Substitutions in a minibinder against YceD

A leucine in a target loop stood out at this site, surrounded by side chains from the binder's second and third helices. The target was the large ribosomal RNA subunit accumulation protein YceD from Acidihalobacter, and the binder was a 72-residue minibinder. All structures and changes in binding described here were computed, not measured.

Target sequence: MSDKLPQRIDPIRAAEQGRVLRGRVPVRQLPRLFEVVVAEGDPIEVEFRFERDIDRRPFVALDCRAELLLRCERCLGEVRFELDQRQRLELIDGSVGTVEPGPESLVVGEDGLYLRDLLEDEVLLALPLIPRHGSREACDQENLVWLAGPEVDEKPKPEQAANPFDVLRTLKD

Starting binder: SRRLREILRRLLRFPVFNAMLKAMREARRAGRYSRREYRRARRKVVRILSRQLGVDEDFVEELIDVYEEEFQ

The two are predicted to dock like this:
């Protein structure tokens, strides 16, 4: 059925063999992702497919699914992010050739490919930079009251804390 | 510049932004091919940050230049 998900693999050989590897990876095993989430949640379901195209170029295809718990930057409460990421990367042997790799490729060397590192990188690149509930109504209403502060005589200004784009807009002029 | 450094410091407070830049830097591992992997990772990050922040890629490249200066 399936081998256990190995820590490291020879990706070029795996592509020659057409290997498919499936696993469930706990978020605690992905230290940079673990620091981003507000709670561990369920493991990430992942599938790595190593293949060659018609021109015999080697690829790794990655599918991963998870429900990740992130911090909403509007209310500072929990927001669920549904991860469903598909990525396909051409494998470039780093010891051979001089082809400049593009964003749709992965340079590999004698150490092979560390599957959890690749998974973690691709998950991080798929996350929203500034997670938010879909609307203010979906946010934690009690937190929104506390962040706005006590009642005042004048309308409070919109919160400035989490929107770096306001600063960036002055640079466009 | 001082303005780019301030913008960067504010962005680094967002956990995903911070983690993404750390991942890019880790692609600079020692070895003969590490520079190629770093350039690959950086191009990916630039494209994604430009899209998510709503700024052009040149601006993101400048932010990353400042980041690399601080974390030499």
């Amino acid at each position: 059925m399936s081998d256990k998900l190995p820590q490291r693999i020879d990706p070029i050989r795996a592509a020659e063999q057409g290997r498919v590897l499936r696993g469930r990876v706990p978020v605690r095993q992905l230290p940079r992702l673990f620091e981003v989430v507000v709670a561990e949640g369920d493991p990430i379901e992942v599938e790595f497919r190593f293949e060659r195209d018609i021109d015999r170029r080697p690829f790794v295809a990655l599918d991963c699914r998870a429900e990740l718990l992130l911090r909403c930057e509007r209310c500072l409460g929990e927001v669920r992010f549904e991860l469903d990421q598909r990525q396909r990367l051409e494998l470039i042997d780093g010891s051979v050739g001089t082809v400049e790799p593009g964003p749709e490729s992965l340079v590999v060397g004698e150490d092979g490919l560390y599957l959890r590192d690749l998974l973690e990188d691709e998950v991080l690149l798929a996350l929203p930079l500034i997670p938010r509930h879909g609307s203010r109504e979906a946010c934690d209403q009690e937190n929104l009251v506390w962040l706005a502060g006590p009642e005042v005589d004048e309308k409070p200004k919109p919160e400035q804390a989490a929107n770096p784009f306001d600063v960036l807009r002055t640079l466009k002029d | 510049s001082r303005r780019l450094r301030e913008i960067l410091r504010r962005l680094l407070r967002f956990p995903v932004f911070n983690a993404m830049l750390k991942a890019m830097r880790e692609a600079r591992r020692a070895g003969r091919y590490s520079r190629r992997e770093y350039r690959r990772a950086r191009r990916k990050v630039v494209r994604i940050l430009s899209r998510q922040l709503g700024v052009d890629e040149d601006f993101v490249e400048e932010l990353i230049d400042v980041y690399e200066e601080e974390f030499q």

That leucine, target Leu129, belonged to a hydrophobic stretch with Leu124, Leu125 and Leu127. Binder helix 2 lay against this stretch, while helix 3 also reached the target segment from Gly94 to Val107. Each design was made from the best one so far, called the parent.

Relative to the parent, methionine in place of Arg47 was predicted to disfavor complex formation. Both side chains rested on target Pro103 from helix 3, but methionine could not keep the salt bridge to target Glu104. Binder Phe17 and Tyr33 also lost packing, so the cost may not have come from the bridge alone. The substitution was dropped.

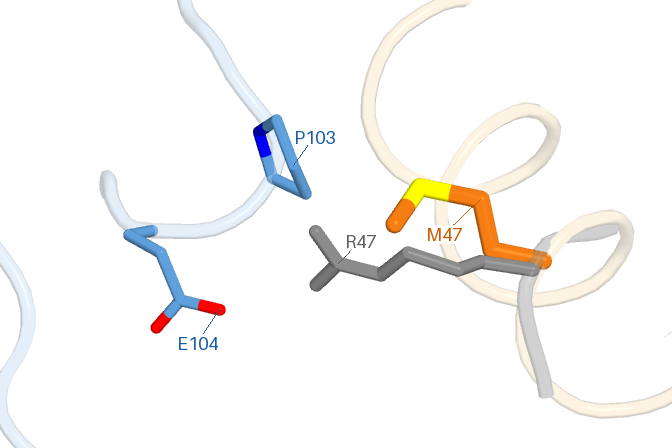
Methionine in place of Arg47 near target Pro103 and Glu104, with the old side chain gray, the new one orange and target residues blue. Each close-up shows one of several predicted models, with close polar atoms joined by dashes; a bond that most other predictions lack is treated as absent in the text.

For leucine in place of Ile7, expected binding was about on par with the parent's. This helix 1 position kept its contact with target Leu168 and added Leu171, apparently accepting either aliphatic shape. Ile7 stayed.

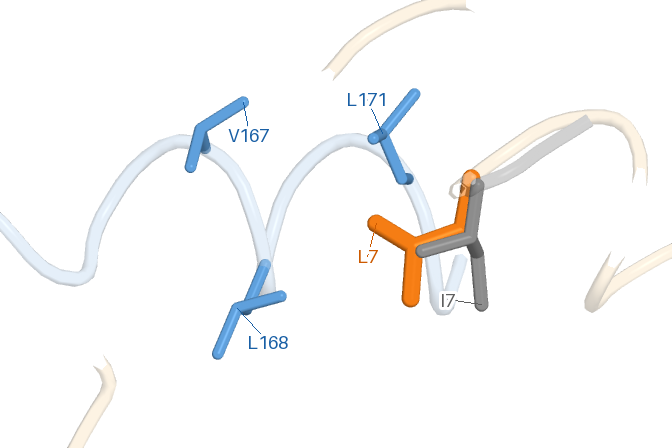
Leucine in place of Ile7, with target Val167, Leu168 and Leu171.

Isoleucine in place of Ala23 gave a better predicted binder. On helix 2, alanine had only grazed target Arg32, Asp121 and Leu124, whereas isoleucine packed against Asp121, Leu124 and Leu125. The larger branched side chain probably filled spare room beside the target leucines and buried more nonpolar surface. This design became the parent.

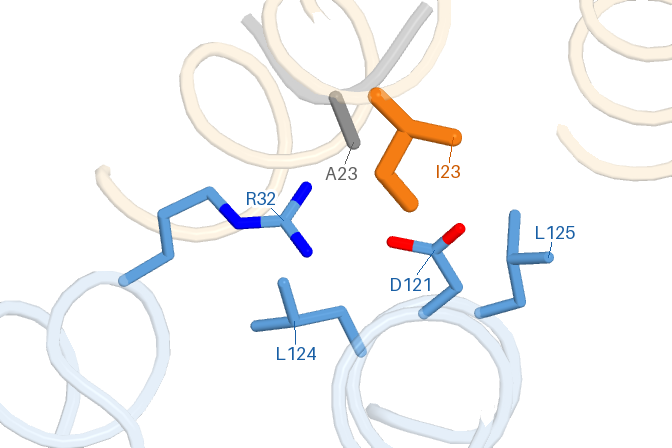
Isoleucine in place of Ala23, with target Arg32, Asp121, Leu124 and Leu125.

With isoleucine in place of Arg40, the modelled binder was an essentially unchanged partner. This helix 3 position gave up target Leu106 and Ser105, including a hydrogen bond to the serine's backbone, and lay against Pro101 and Pro103. Nonpolar contact with the proline rings may have offset these losses and others at binder Glu37 and Lys44. Arg40 was retained.

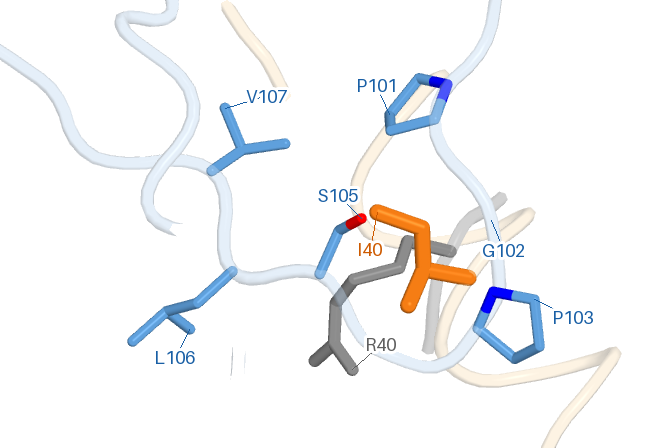
Isoleucine in place of Arg40, with target Pro101, Pro103, Ser105 and Leu106.

A design with tyrosine in place of Met20, arginine in place of Ile23, glutamine in place of Glu26 and tryptophan in place of Phe59 was predicted to associate far less readily than the parent. The binder shifted on the target. Its Tyr20 hydrogen-bonded to the target Leu125 backbone, Arg23 paired with target Glu104 and Glu122, and Trp59 reached target Leu168 and Leu171 from helix 4. However, position 26 lost its bridge to target Arg32, Phe14 left target Glu73 and Ile130, and Phe17 left target Leu129. The new contacts apparently did not repay those losses. No single substitution could be blamed, and none was kept.

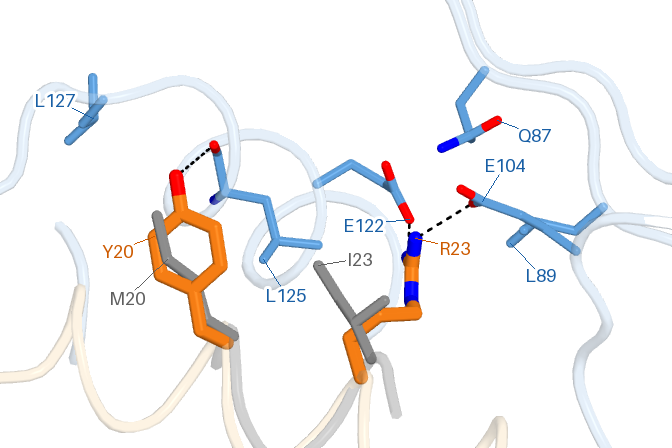
Arginine in place of Ile23 and tyrosine in place of Met20 near target Glu104, Glu122 and Leu125, with the old binder laid onto the new pose.

Introducing arginine in place of Glu26 left computed binding roughly steady. The helix 2 glutamate had paired with target Arg32. Arginine sat close to that like charge but formed bridges to target Asp117 and Asp121, plausibly an even trade. The parent stood.

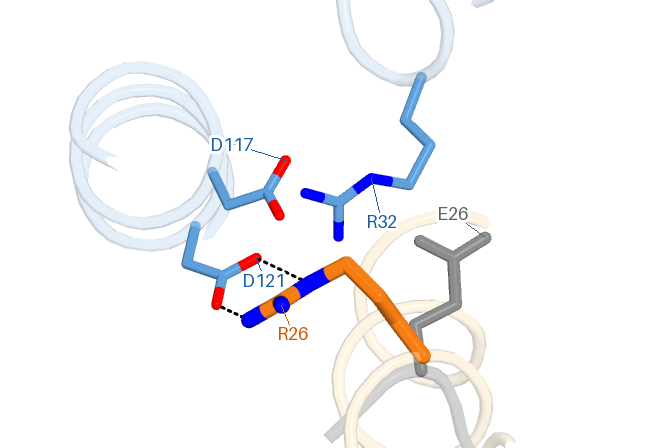
Arginine in place of Glu26, with target Arg32, Asp117 and Asp121.

Together, arginine in place of Phe14, leucine in place of both Arg40 and Lys44, and isoleucine in place of Leu53 were predicted to strongly disfavor complex formation. No reliable bound arrangement emerged, leaving only the old contacts to interpret. Phe14 had touched target Glu73, Ile130 and Leu171, and Leu53 had met target Leu129. Leucine side chains could reproduce neither the Arg40 hydrogen bond to target Ser105 nor the Lys44 bridge to target Glu122. The set was discarded with the cause unresolved.

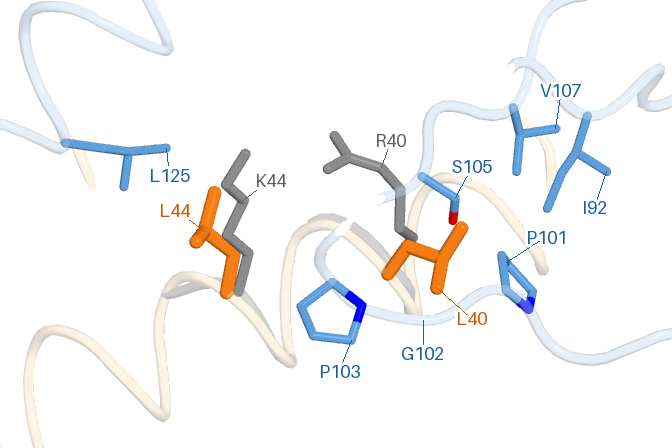
Leucines in place of Arg40 and Lys44, laid onto the parent's pose near target Pro101, Pro103, Ser105 and Leu125.

For leucine in place of Ile7, alanine in place of Met20, tyrosine in place of Arg40 and glutamate in place of Gln52, expected binding was far weaker than the parent's. The binder's placement was uncertain. Met20 had covered target Leu125, and Gln52 had hydrogen-bonded to the backbone of target Leu127 and Leu129. Alanine's short reach and glutamate's lack of a side-chain donor were plausible liabilities, as was the ring at position 40. Only Leu7 had been tried alone, with little effect. Nothing was carried forward.

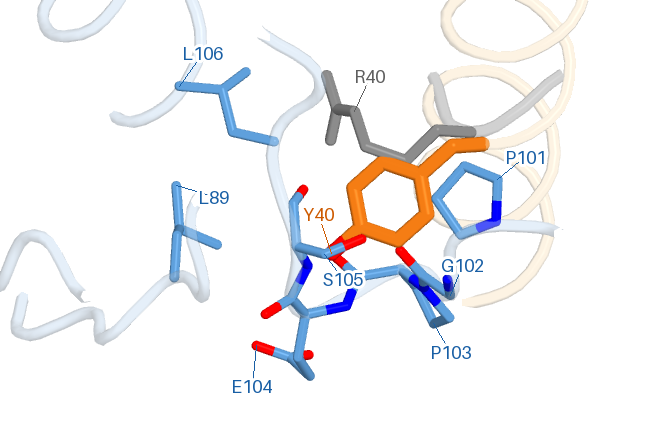
Tyrosine in place of Arg40, laid onto the parent's pose near target Pro101, Ser105 and Leu106.

Methionine in place of Ile7, histidine in place of Ile23, tyrosine in place of Gly31 and isoleucine in place of Glu37 made a far worse predicted binder, with no dependable pose. Ile7 had touched target Phe165 and Leu168, Glu37 had bonded to the target Val107 backbone, and the loop residue Gly31 had made no lasting contact. A polar histidine may have suited target Leu124 and Leu125 poorly, but its effect was not isolated. The parent was kept.

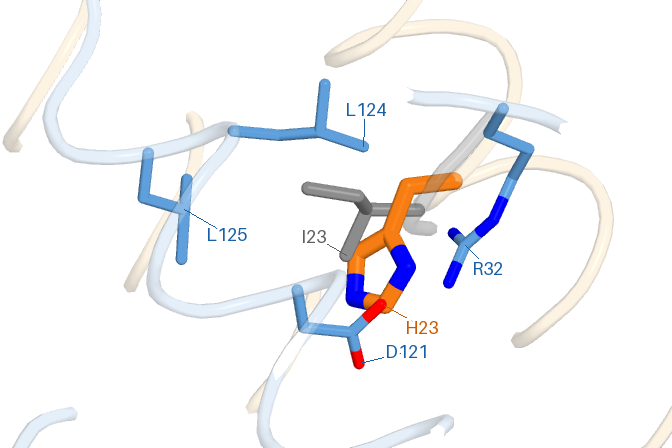
Histidine in place of Ile23, laid onto the parent's pose near target Asp121, Leu124 and Leu125.

With lysine in place of Ile7, proline in place of Ala19, glutamate in place of Lys22 and isoleucine in place of Val55, the modelled binder was a far looser partner and could not be placed reliably. Proline may have distorted helix 2 where Ala19 met target Leu124. Glutamate reversed the charge that had paired with target Glu35, and lysine put a charge where Ile7 had met target Phe165 and Leu168. Val55 had lacked a steady partner. These effects could not be separated, and the set was dropped.

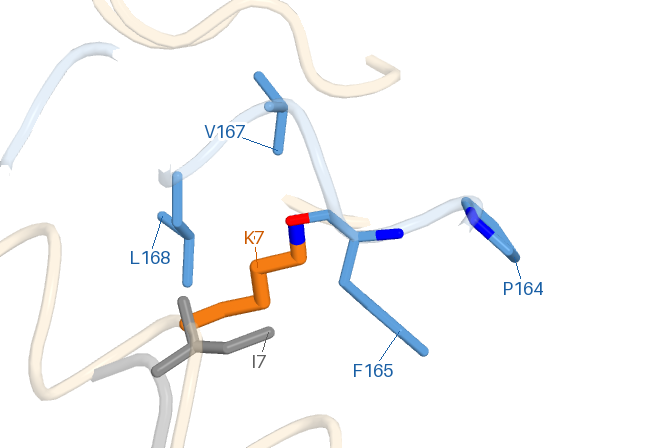
Lysine in place of Ile7, laid onto the parent's pose near target Phe165 and Leu168.

The design with aspartate in place of Val16 was predicted to associate far less readily than the parent, and yielded no trustworthy pose. Valine had nestled against target Leu127 and Leu129 from early in helix 2. Burying a carboxylate there would mean shedding water without gaining a polar partner, which probably explained so large a loss from one substitution. Val16 stayed.

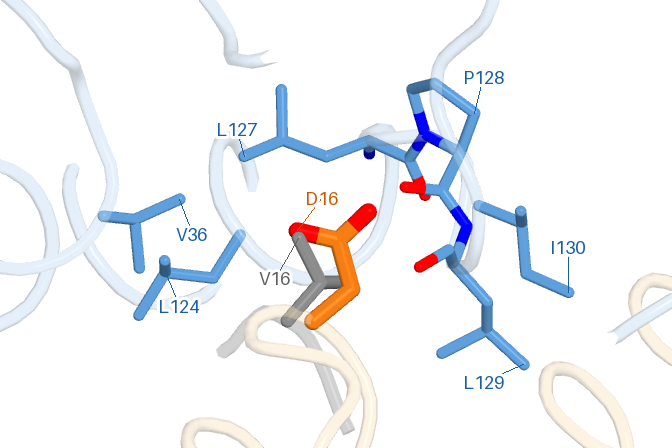
Aspartate in place of Val16, laid onto the parent's pose near target Leu127, Pro128 and Leu129.

Introducing leucine in place of Phe14 held computed binding about steady. From the loop before helix 2, leucine preserved the contacts with target Glu73, Ile130 and Leu171 and added Leu129. An aromatic ring seemed unnecessary there, but the parent was not replaced.

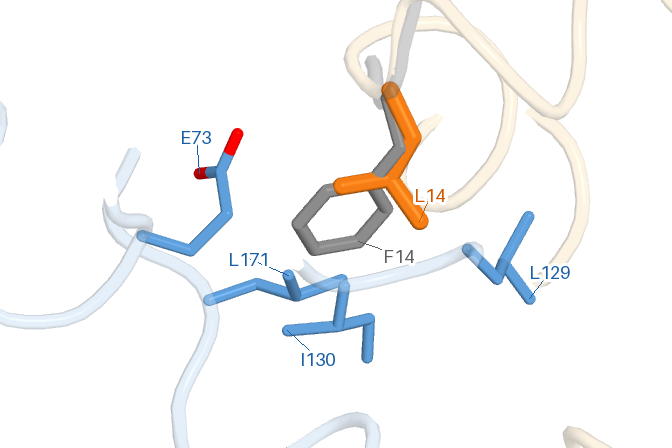
Leucine in place of Phe14, with target Glu73, Leu129, Ile130 and Leu171.

Relative to the parent, phenylalanine in place of Leu49 left predicted complex formation largely unaffected. The ring met target Leu129 from helix 3, as leucine had, while binder Phe17 lost its contact with that residue. The extra bulk may simply have redistributed the packing, and it was not adopted.

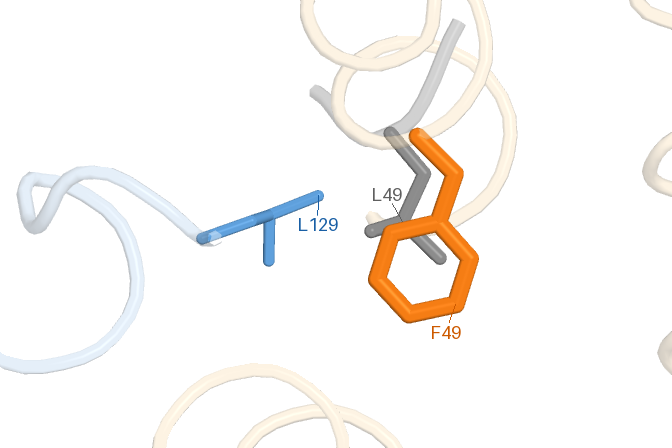
Phenylalanine in place of Leu49, with target Leu129.

For leucine in place of Phe14, asparagine in place of Tyr33, and arginine in place of both Glu37 and Lys44, expected binding was stronger than the parent's. Leu14 touched target Glu73, Leu129 and Ile130. In the loop before helix 3, Asn33 met target Gly94 and Val107, where the parent's tyrosine had made no steady contact. Arg37 kept the hydrogen bond to the target Val107 backbone and added a bridge to target Asp111, which glutamate could not have made. Arg44 retained target Pro103 and Glu122 but let go of Leu125, and binder Arg47 lost its bridge to target Glu104. Leu14 alone had changed little, suggesting that the gain involved the other substitutions, though none was isolated. All four were carried into the new parent.

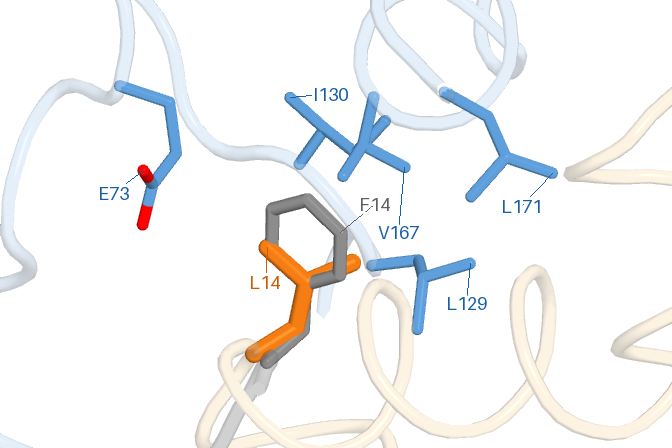
Leucine in place of Phe14 in the combined design, with target Glu73, Leu129 and Ile130.

Tyrosine in place of Met20 brought no clear change in predicted binding. It maintained the helix 2 packing against target Leu125 and added a hydrogen bond to the target Leu127 backbone. That bond may only have repaid the cost of taking the hydroxyl out of water. Met20 was retained.

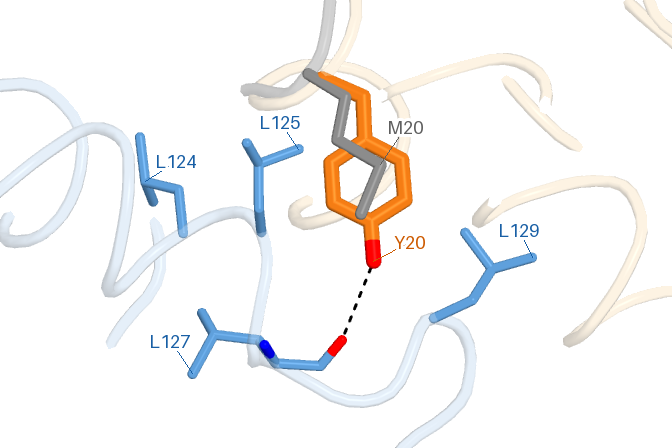
Tyrosine in place of Met20, with target Leu124, Leu125, Leu127 and Leu129.

With glutamine in place of Glu6, the modelled binder was much the same partner. Neither residue engaged the target steadily from helix 1, so the charge there seemed unimportant, although binder Val55 lost contact with target Phe165. Glu6 stayed.

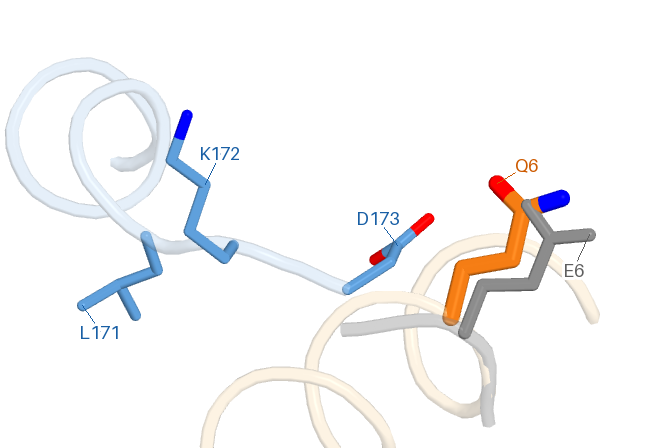
Glutamine in place of Glu6, with target Leu171, Lys172 and Asp173.

The design with isoleucine in place of Arg40, now on the newer parent, was predicted to associate about as readily as that parent. Isoleucine kept target Pro101 but lost Ser105, and binder Arg37 lost its bridge to target Asp111. New packing of binder Leu11 and Leu14 against target Phe165, and of Val55 against target Leu168, may have compensated. The substitution was not kept.

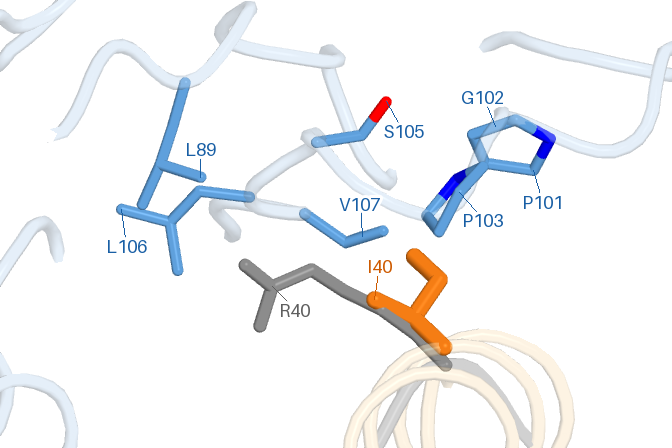
Isoleucine in place of Arg40, with target Pro101, Pro103, Ser105 and Val107.

The best design overall carried leucine in place of Phe14, isoleucine in place of Ala23, asparagine in place of Tyr33, and arginine in place of Glu37 and Lys44. It was predicted to bind far better than the starting design, with a confidently modelled interface.

Final binder: SRRLREILRRLLRLPVFNAMLKIMREARRAGRNSRRRYRRARRRVVRILSRQLGVDEDFVEELIDVYEEEFQ

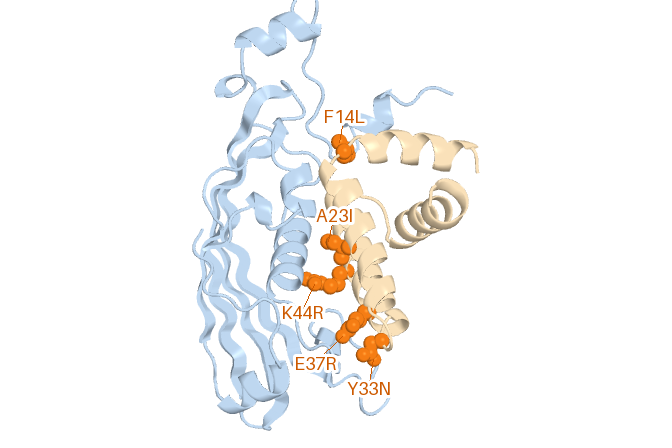
The final complex, with the target pale blue, the binder pale orange and side chains that differ from the start as orange spheres.

The predictions favored nonpolar side chains against the target stretch from Leu124 to Ile130, supplied by binder positions 14, 16, 17, 19, 20, 23, 48, 49 and 53, with Gln52 bonding to its backbone. Isoleucine at 23 was the only substitution that improved predicted binding alone. Positions 14 and 49 accepted leucine or phenylalanine, 20 accepted methionine or tyrosine, and 7, facing target Leu168, accepted isoleucine or leucine.

Around that core, the favored design used binder Arg36, Arg37 and Arg40 to hydrogen-bond to the target backbone, and basic residues at 22, 37, 39 and 44 to pair with target Glu35, Asp111, Glu100 and Glu122, respectively. Binder position 40 also tolerated isoleucine, and 26 took either charge. The predictions argued against methionine at 47 and strongly against aspartate at 16. Charges at 7, 14 or 23 and proline within helix 2 were also suspect, though each was seen only alongside other substitutions.